# Shaping a nanobody against a TonB C-terminal domain-containing protein

Our target is a TonB C-terminal domain-containing protein from the Bacteroidota/Chlorobiota group, or possibly one domain of it. Our binder is a nanobody of 119 residues.

Target sequence: MNKMKYLLVIISLLFTVQLSAQQKVLLDQVEDIERMAAQEFKVAMSEPEGSLYLFGQENNIEGIYTFKISIGEKNKVTSVFVIERKGGDIPMQNKVKDAIKDFKFDSFKVPKGKHYNIKYSFQF

Starting nanobody: QVKLQESGGGLVQPGESLTLSCAVSVRLDNLLILGWYRQAPGKQREMVASIYVNGITFYLDSVKGRFTVSRDNTKNTVKLQMNSLKPEDTAIYYCNARGFPGRSRYDYWGQGTQVTVSS

Here is the predicted structure of the unmutated complex.
């Protein structure tokens, strides 16, 4: 049995798990929350593996959707309000709203009992 | 209670580089956000670069690809590497730190260090 090979695999797995379990930072200023949320949305919209990119491809989403997004406790989107739509159609808009409503943030958390409104434009 | 001291500013030619350093009087892990702001004459102070305790960084659009913020938790220092400097980067640069919510004062500022890029 190659003990060194298994040890290296175990160390690599532990290192990967450690990176995946990054501590969420508590943010209480809307500017910080908007920056962190925007970064997560950007990653999610990125080719080829971003979750929102794949959602857009699977559902043939077109257009640019600008939302006011409320973020509350448990790092959840609590509401999505349409500010503007360019292109696409209402059925596509509804699918995008539902996808954003289900989005869960990994990098930060907000104080209990607080809601924060941010703005983001999703370009599909 | 949190003291910040900048160094490394100066006068340089366009295209040259500078490294700013900020000595921080407490462990960096006790702070939520560390970063750099700048203010040119007649302009509002603007965020240049920030680094959060979880390692995530943000940059002003006009400096992306040219500036890099970093921290050294062992030395309690925050650095700003500024490459390909332009006359429009001329400003007083301030080290900034923000404490965690509910525990301390929110913002701490250094006194600033002048960076001048000749036109």

The site on the target combines loop residues V25 to Q29 and S107 with a helical surface made of E31, D32, R35, M36, Q39 and E40. Numbering is sequential along each chain, with no antibody scheme.

None of these nanobodies has been made or tested, so all structures and outcomes are computed. Each round edits the parent sequence, meaning the best nanobody so far.

## Beside the contact surface

What is S to Y at position 50 likely to do to binding?

Result: Likely diminish it. The binder's S50, in CDR2, has no consistent contact with the target, and with tyrosine the complex cannot be modelled reliably. The ring may crowd its neighbours, but the contacts do not establish a cause. We keep serine.

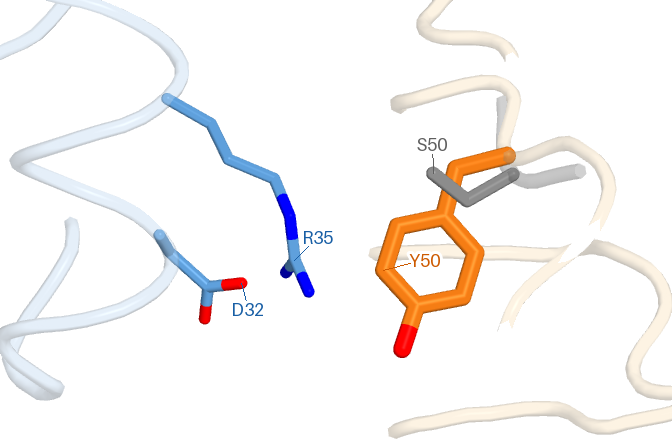
S to Y at position 50 near target D32 and R35, with the old side chain gray, the new one orange and target residues blue. Here and below, any dashes link polar atoms that lie close in one sampled model; the text follows the consensus of the predictions, so the two can differ.

For R to S at position 105, which way, if any, does binding move?

Result: No real change is predicted. The binder's R105, in CDR3, has no regular partner in the starting complex. Serine only grazes target Q29, while binder V53 loses its contact with target V25. Neither difference seems to matter much, and the parent sequence stays.

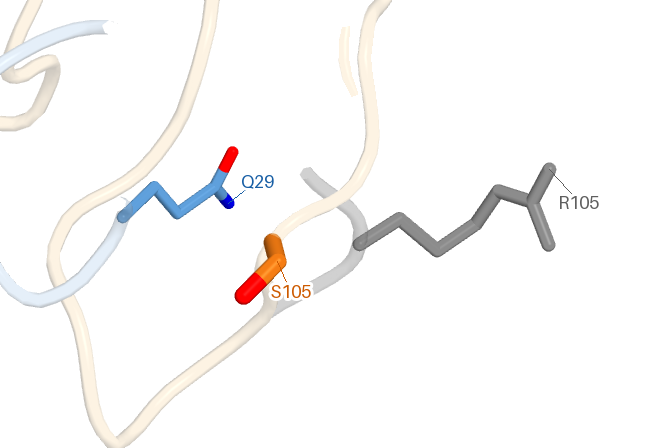
R to S at position 105, shown with target Q29.

## Around target V25, L27 and D32

Does L to W at position 32, together with R to K at position 98, raise, lower or preserve binding?

Result: It lowers predicted binding sharply. In the parent sequence, L32 of CDR1 rests against target V25 and L27, and R98 of CDR3 forms a salt bridge with target D32. The variant finds no dependable placement. Tryptophan may be too bulky, or lysine may miss arginine's geometry, but this round cannot separate the two. Neither is kept.

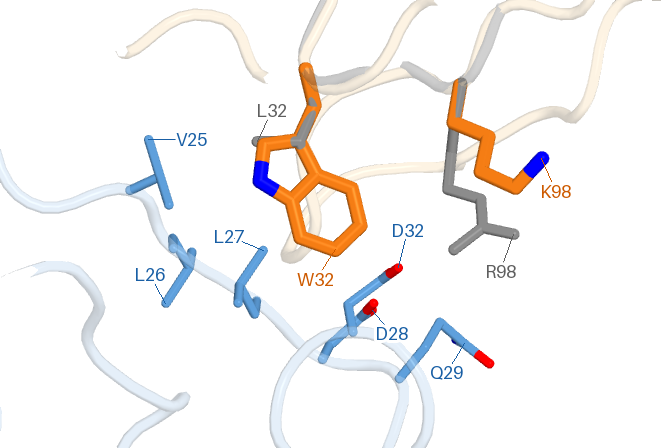
L to W at position 32 and R to K at position 98, shown with target V25 to Q29 and D32.

What should we expect from Y to L at position 52?

Result: Much weaker predicted binding. The binder's Y52, in CDR2, lies against target L27, D32 and M36 and hydrogen-bonds to D32. With leucine, the binding arrangement becomes uncertain. Leucine is hydrophobic but has neither ring nor hydroxyl, which suggests that a greasy side chain alone is insufficient. Tyrosine stays.

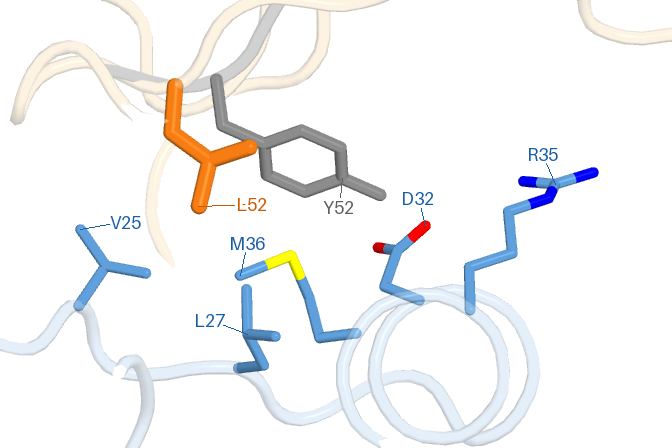
Y to L at position 52, among target V25, L27, D32, R35 and M36.

In which direction, if any, does Y to E at position 52 take binding?

Result: Steeply downward, in the prediction. No credible complex emerges to replace the tyrosine's contacts. Glutamate, like leucine, lacks the aromatic ring, and it would also bring negative charge close to target D32. Both edits point to a need for tyrosine's shape and chemistry, so we keep it.

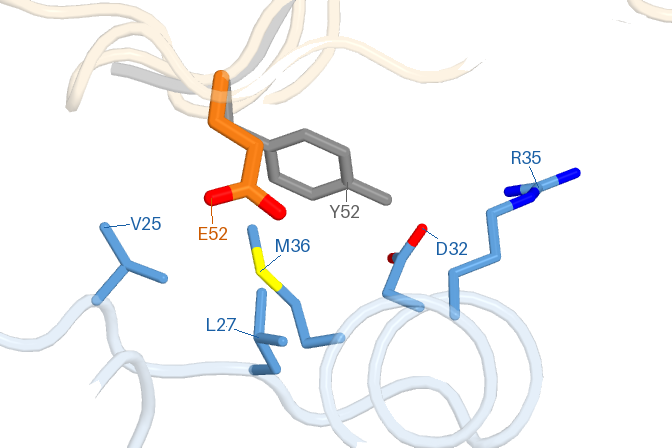
Y to E at position 52, among target V25, L27, D32, R35 and M36.

Is binding raised, lowered or preserved by N to I at position 54 with R to L at position 98?

Result: It is predicted to be greatly lowered. The binder's N54 touches target V25 and hydrogen-bonds to the backbone of target S107, while R98 pairs with target D32. The hydrocarbon replacements can make neither polar interaction, and the variant has no trustworthy fit. Either edit could be responsible, and both are dropped.

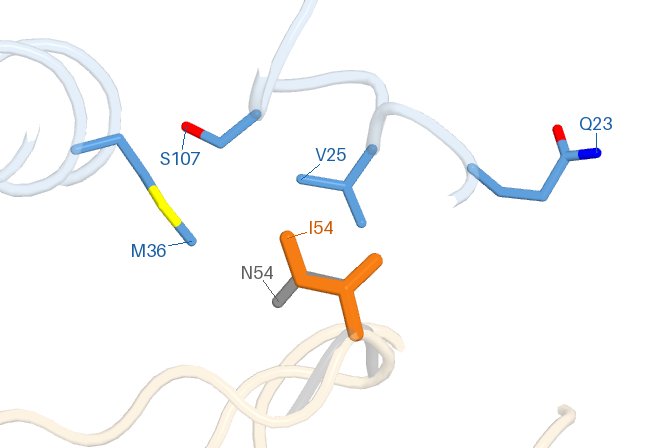
N to I at position 54, shown with target Q23, V25, M36 and S107.

## Along the target helix

What is I to W at position 56 likely to do?

Result: Likely enhance binding. The binder's I56, in CDR2, reaches only target M36, whereas tryptophan spreads across M36, Q39, E40 and S107. Binder N54 gives up its hydrogen bond to target S107, but the broad indole ring apparently more than repays that loss. The W56 variant becomes the parent sequence.

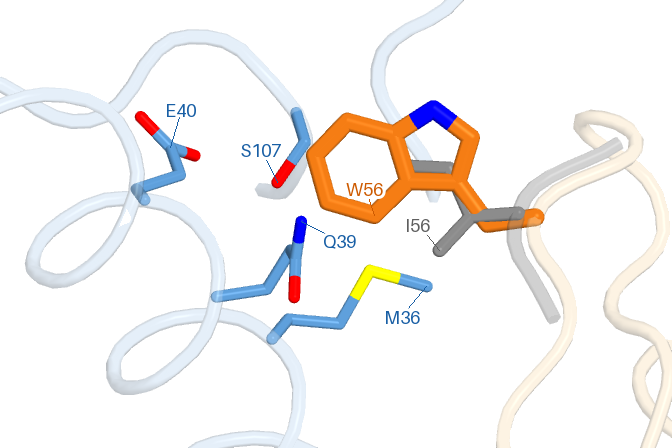
I to W at position 56, beside target M36, Q39, E40 and S107.

Where does binding go with R to K at position 98 and R to G at position 105?

Result: Far downward, as modelled. In the new parent sequence both arginines form salt bridges, R98 with target D32 and R105 with target D28. The variant cannot be placed with confidence. Lysine retains the charge but lacks arginine's flat hydrogen-bonding group, and glycine removes a side chain altogether. This pair alone cannot tell us which matters, and neither is adopted.

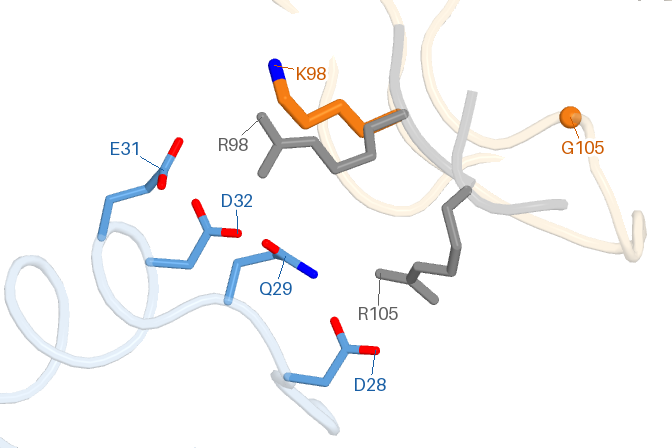
R to K at position 98 and R to G at position 105, near target D28, Q29, E31 and D32.

Does W to V at position 56 raise, lower or preserve binding?

Result: It lowers computed binding. Valine holds on to target M36 but falls short of Q39, E40 and S107. The hydrogen bond from binder N54 to target S107 returns without making up the difference, suggesting that broad packing is worth more here. We keep tryptophan.

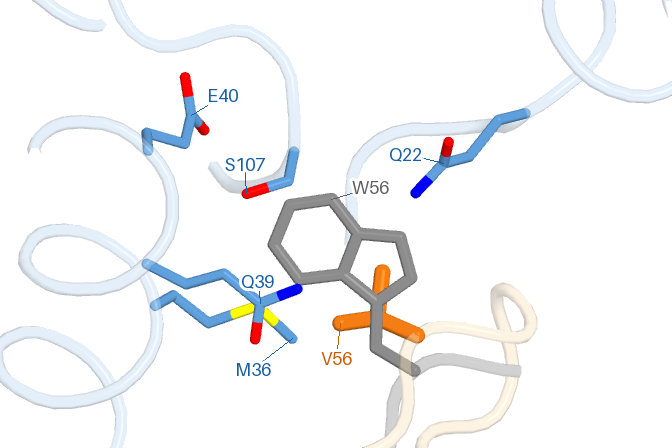
W to V at position 56, shown with target Q22, M36, Q39, E40 and S107.

What is the likely effect of F to Y at position 58?

Result: A large drop in predicted binding. The binder's F58, in CDR2, sits against target R35, M36 and Q39, and the tyrosine variant has no convincing bound structure. The only addition is a hydroxyl, which may lack room or a polar partner, although the contacts cannot confirm this. Phenylalanine stays.

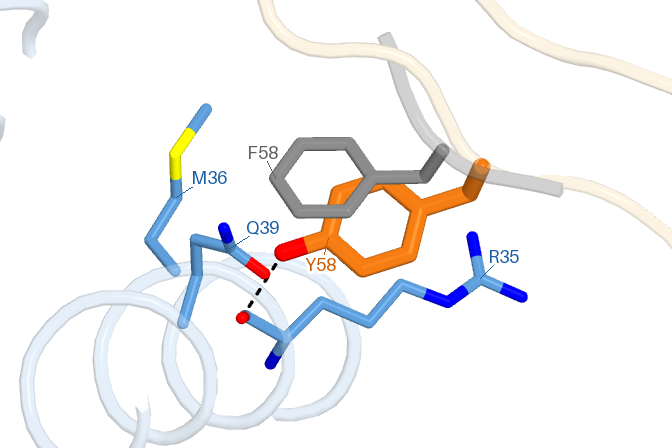
F to Y at position 58, beside target R35, M36 and Q39.

## The target loop from V25 to Q29

For R to G at position 105 alone, which way, if any, does binding shift?

Result: Predicted binding stays about level. Glycine gives up the salt bridge to target D28 and makes no lasting contact of its own, so that bridge appears dispensable. This also implicates lysine at binder position 98 in the earlier pairing with glycine: positive charge alone probably cannot replace R98. The parent sequence is unchanged.

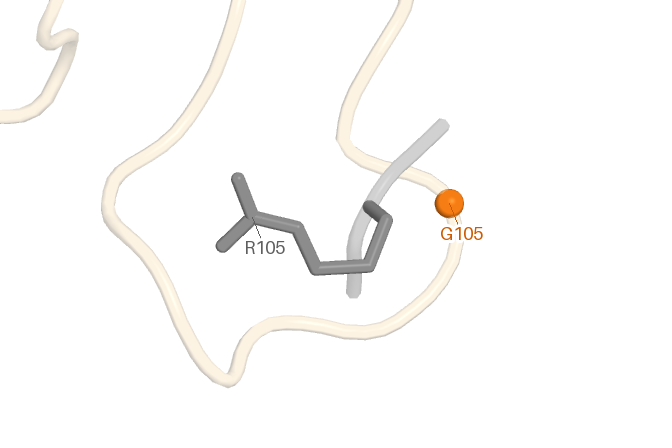
R to G at position 105, with no target residue near enough to be drawn.

Does L to T at position 32 strengthen, weaken or preserve binding?

Result: It roughly preserves it in the model. The binder's L32, which now leans on target L27, gives way to a threonine that only brushes V25, L26 and L27. Meanwhile binder I33 settles against target D32, perhaps compensating. A smaller side chain seems tolerated, but with no clear gain we keep leucine.

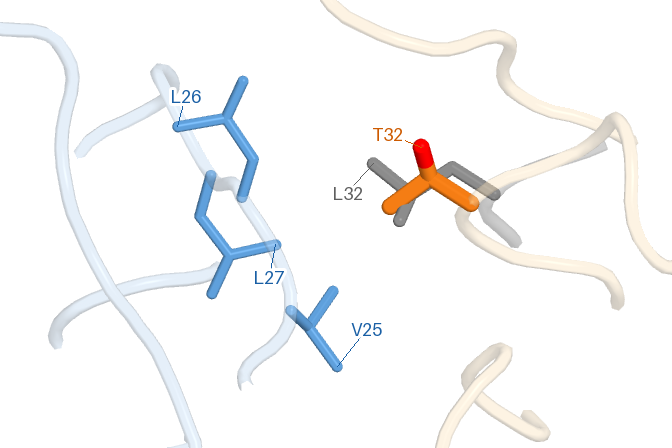
L to T at position 32, beside target V25, L26 and L27.

What are P to L at position 101 and R to H at position 105 likely to do together?

Result: Likely diminish binding greatly. In the parent sequence, P101 of CDR3 nestles against target L26 and D28, and R105 pairs with D28. The variant yields no reliable complex. Proline may hold the loop in shape, and position 105 has tolerated other edits, but histidine is never tried alone, so the cause remains open. Both edits are discarded.

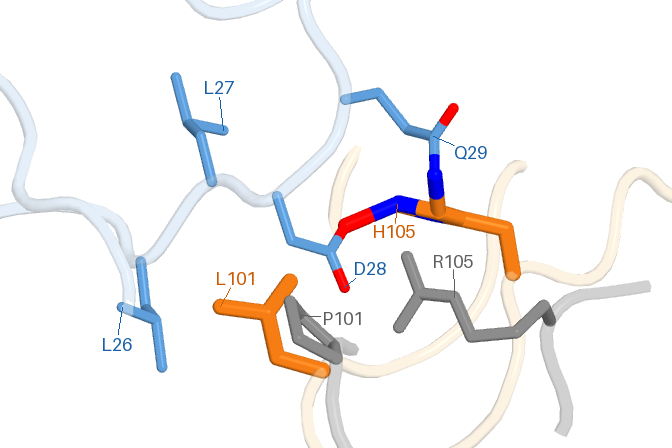
P to L at position 101 and R to H at position 105, alongside target L26 to Q29.

Which direction, if any, does binding take with N to D at position 54?

Result: Strongly downward, by prediction. The binder's N54 contacts target V25, and with aspartate the nanobody's placement is unresolved. The hydrogen bond to target S107 is already absent from this parent sequence, so its loss cannot be the reason. More plausibly, a charge is costly beside hydrophobic V25. Asparagine stays.

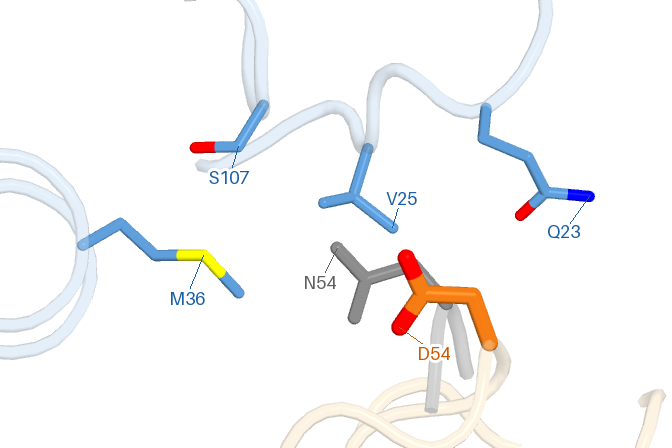
N to D at position 54, shown with target Q23, V25, M36 and S107.

Does I to A at position 33, with R to S at position 105, raise, lower or preserve binding?

Result: It raises predicted binding. The binder's I33 has only a glancing contact with target D32, and R105 bridges to target D28. Neither replacement engages the target steadily, so these contacts do not explain the gain. Serine alone makes little difference in the starting nanobody, hinting at a role for alanine, but no variant isolates that edit. Both are carried forward.

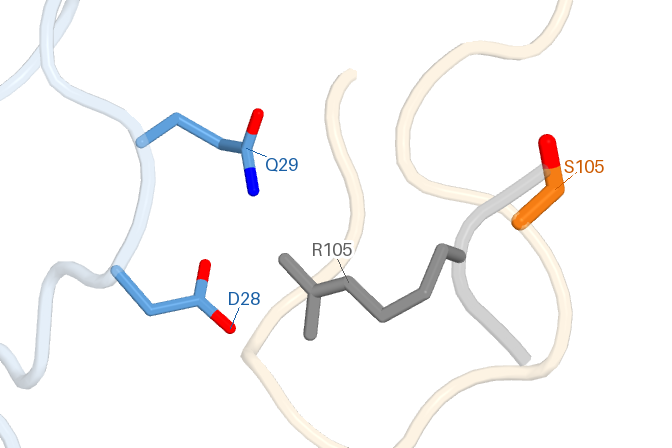
R to S at position 105, near target D28 and Q29.

## The whole interface

The best design carries I to A at position 33, I to W at position 56 and R to S at position 105. It is predicted to bind far better than the starting nanobody, though its interface is modelled with only moderate confidence.

Final nanobody: QVKLQESGGGLVQPGESLTLSCAVSVRLDNLLALGWYRQAPGKQREMVASIYVNGWTFYLDSVKGRFTVSRDNTKNTVKLQMNSLKPEDTAIYYCNARGFPGRSSYDYWGQGTQVTVSS

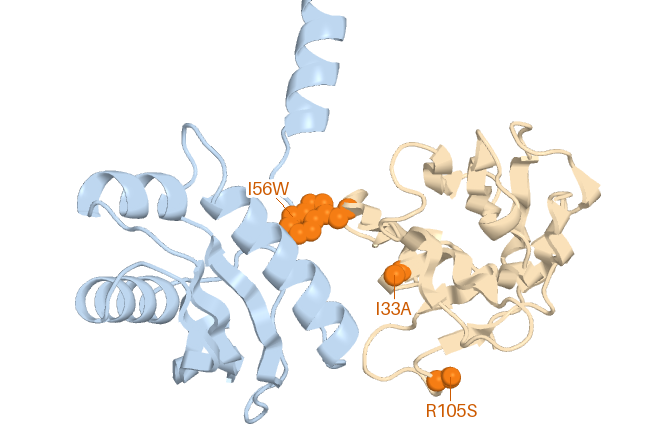
The final complex, with the target pale blue, the binder pale orange and side chains that differ from the start as orange spheres.

So what does this target want? At the helix, the predictions favor arginine at binder position 98, bridging to target E31 and D32, and tyrosine at 52, hydrogen-bonding to target D32 and R35 while lying against M36. They also favor a broad tryptophan at 56, covering target M36, Q39, E40 and S107, and phenylalanine at 58, against target R35 and Q39.

Along the target loop, binder L32 and V53 supply hydrophobic contacts around target V25 and L27, with threonine tolerated at 32. Binder P101 meets target L26 and D28, and binder Y106 meets target Q29. Small residues at binder positions 33 and 105 are favored as a pair.

In the binder, the predictions argue against tyrosine at 50 or 58, leucine or glutamate at 52, aspartate at 54 and a smaller side chain at 56. Replacing R98 or P101 also looks risky, though that evidence comes from paired edits.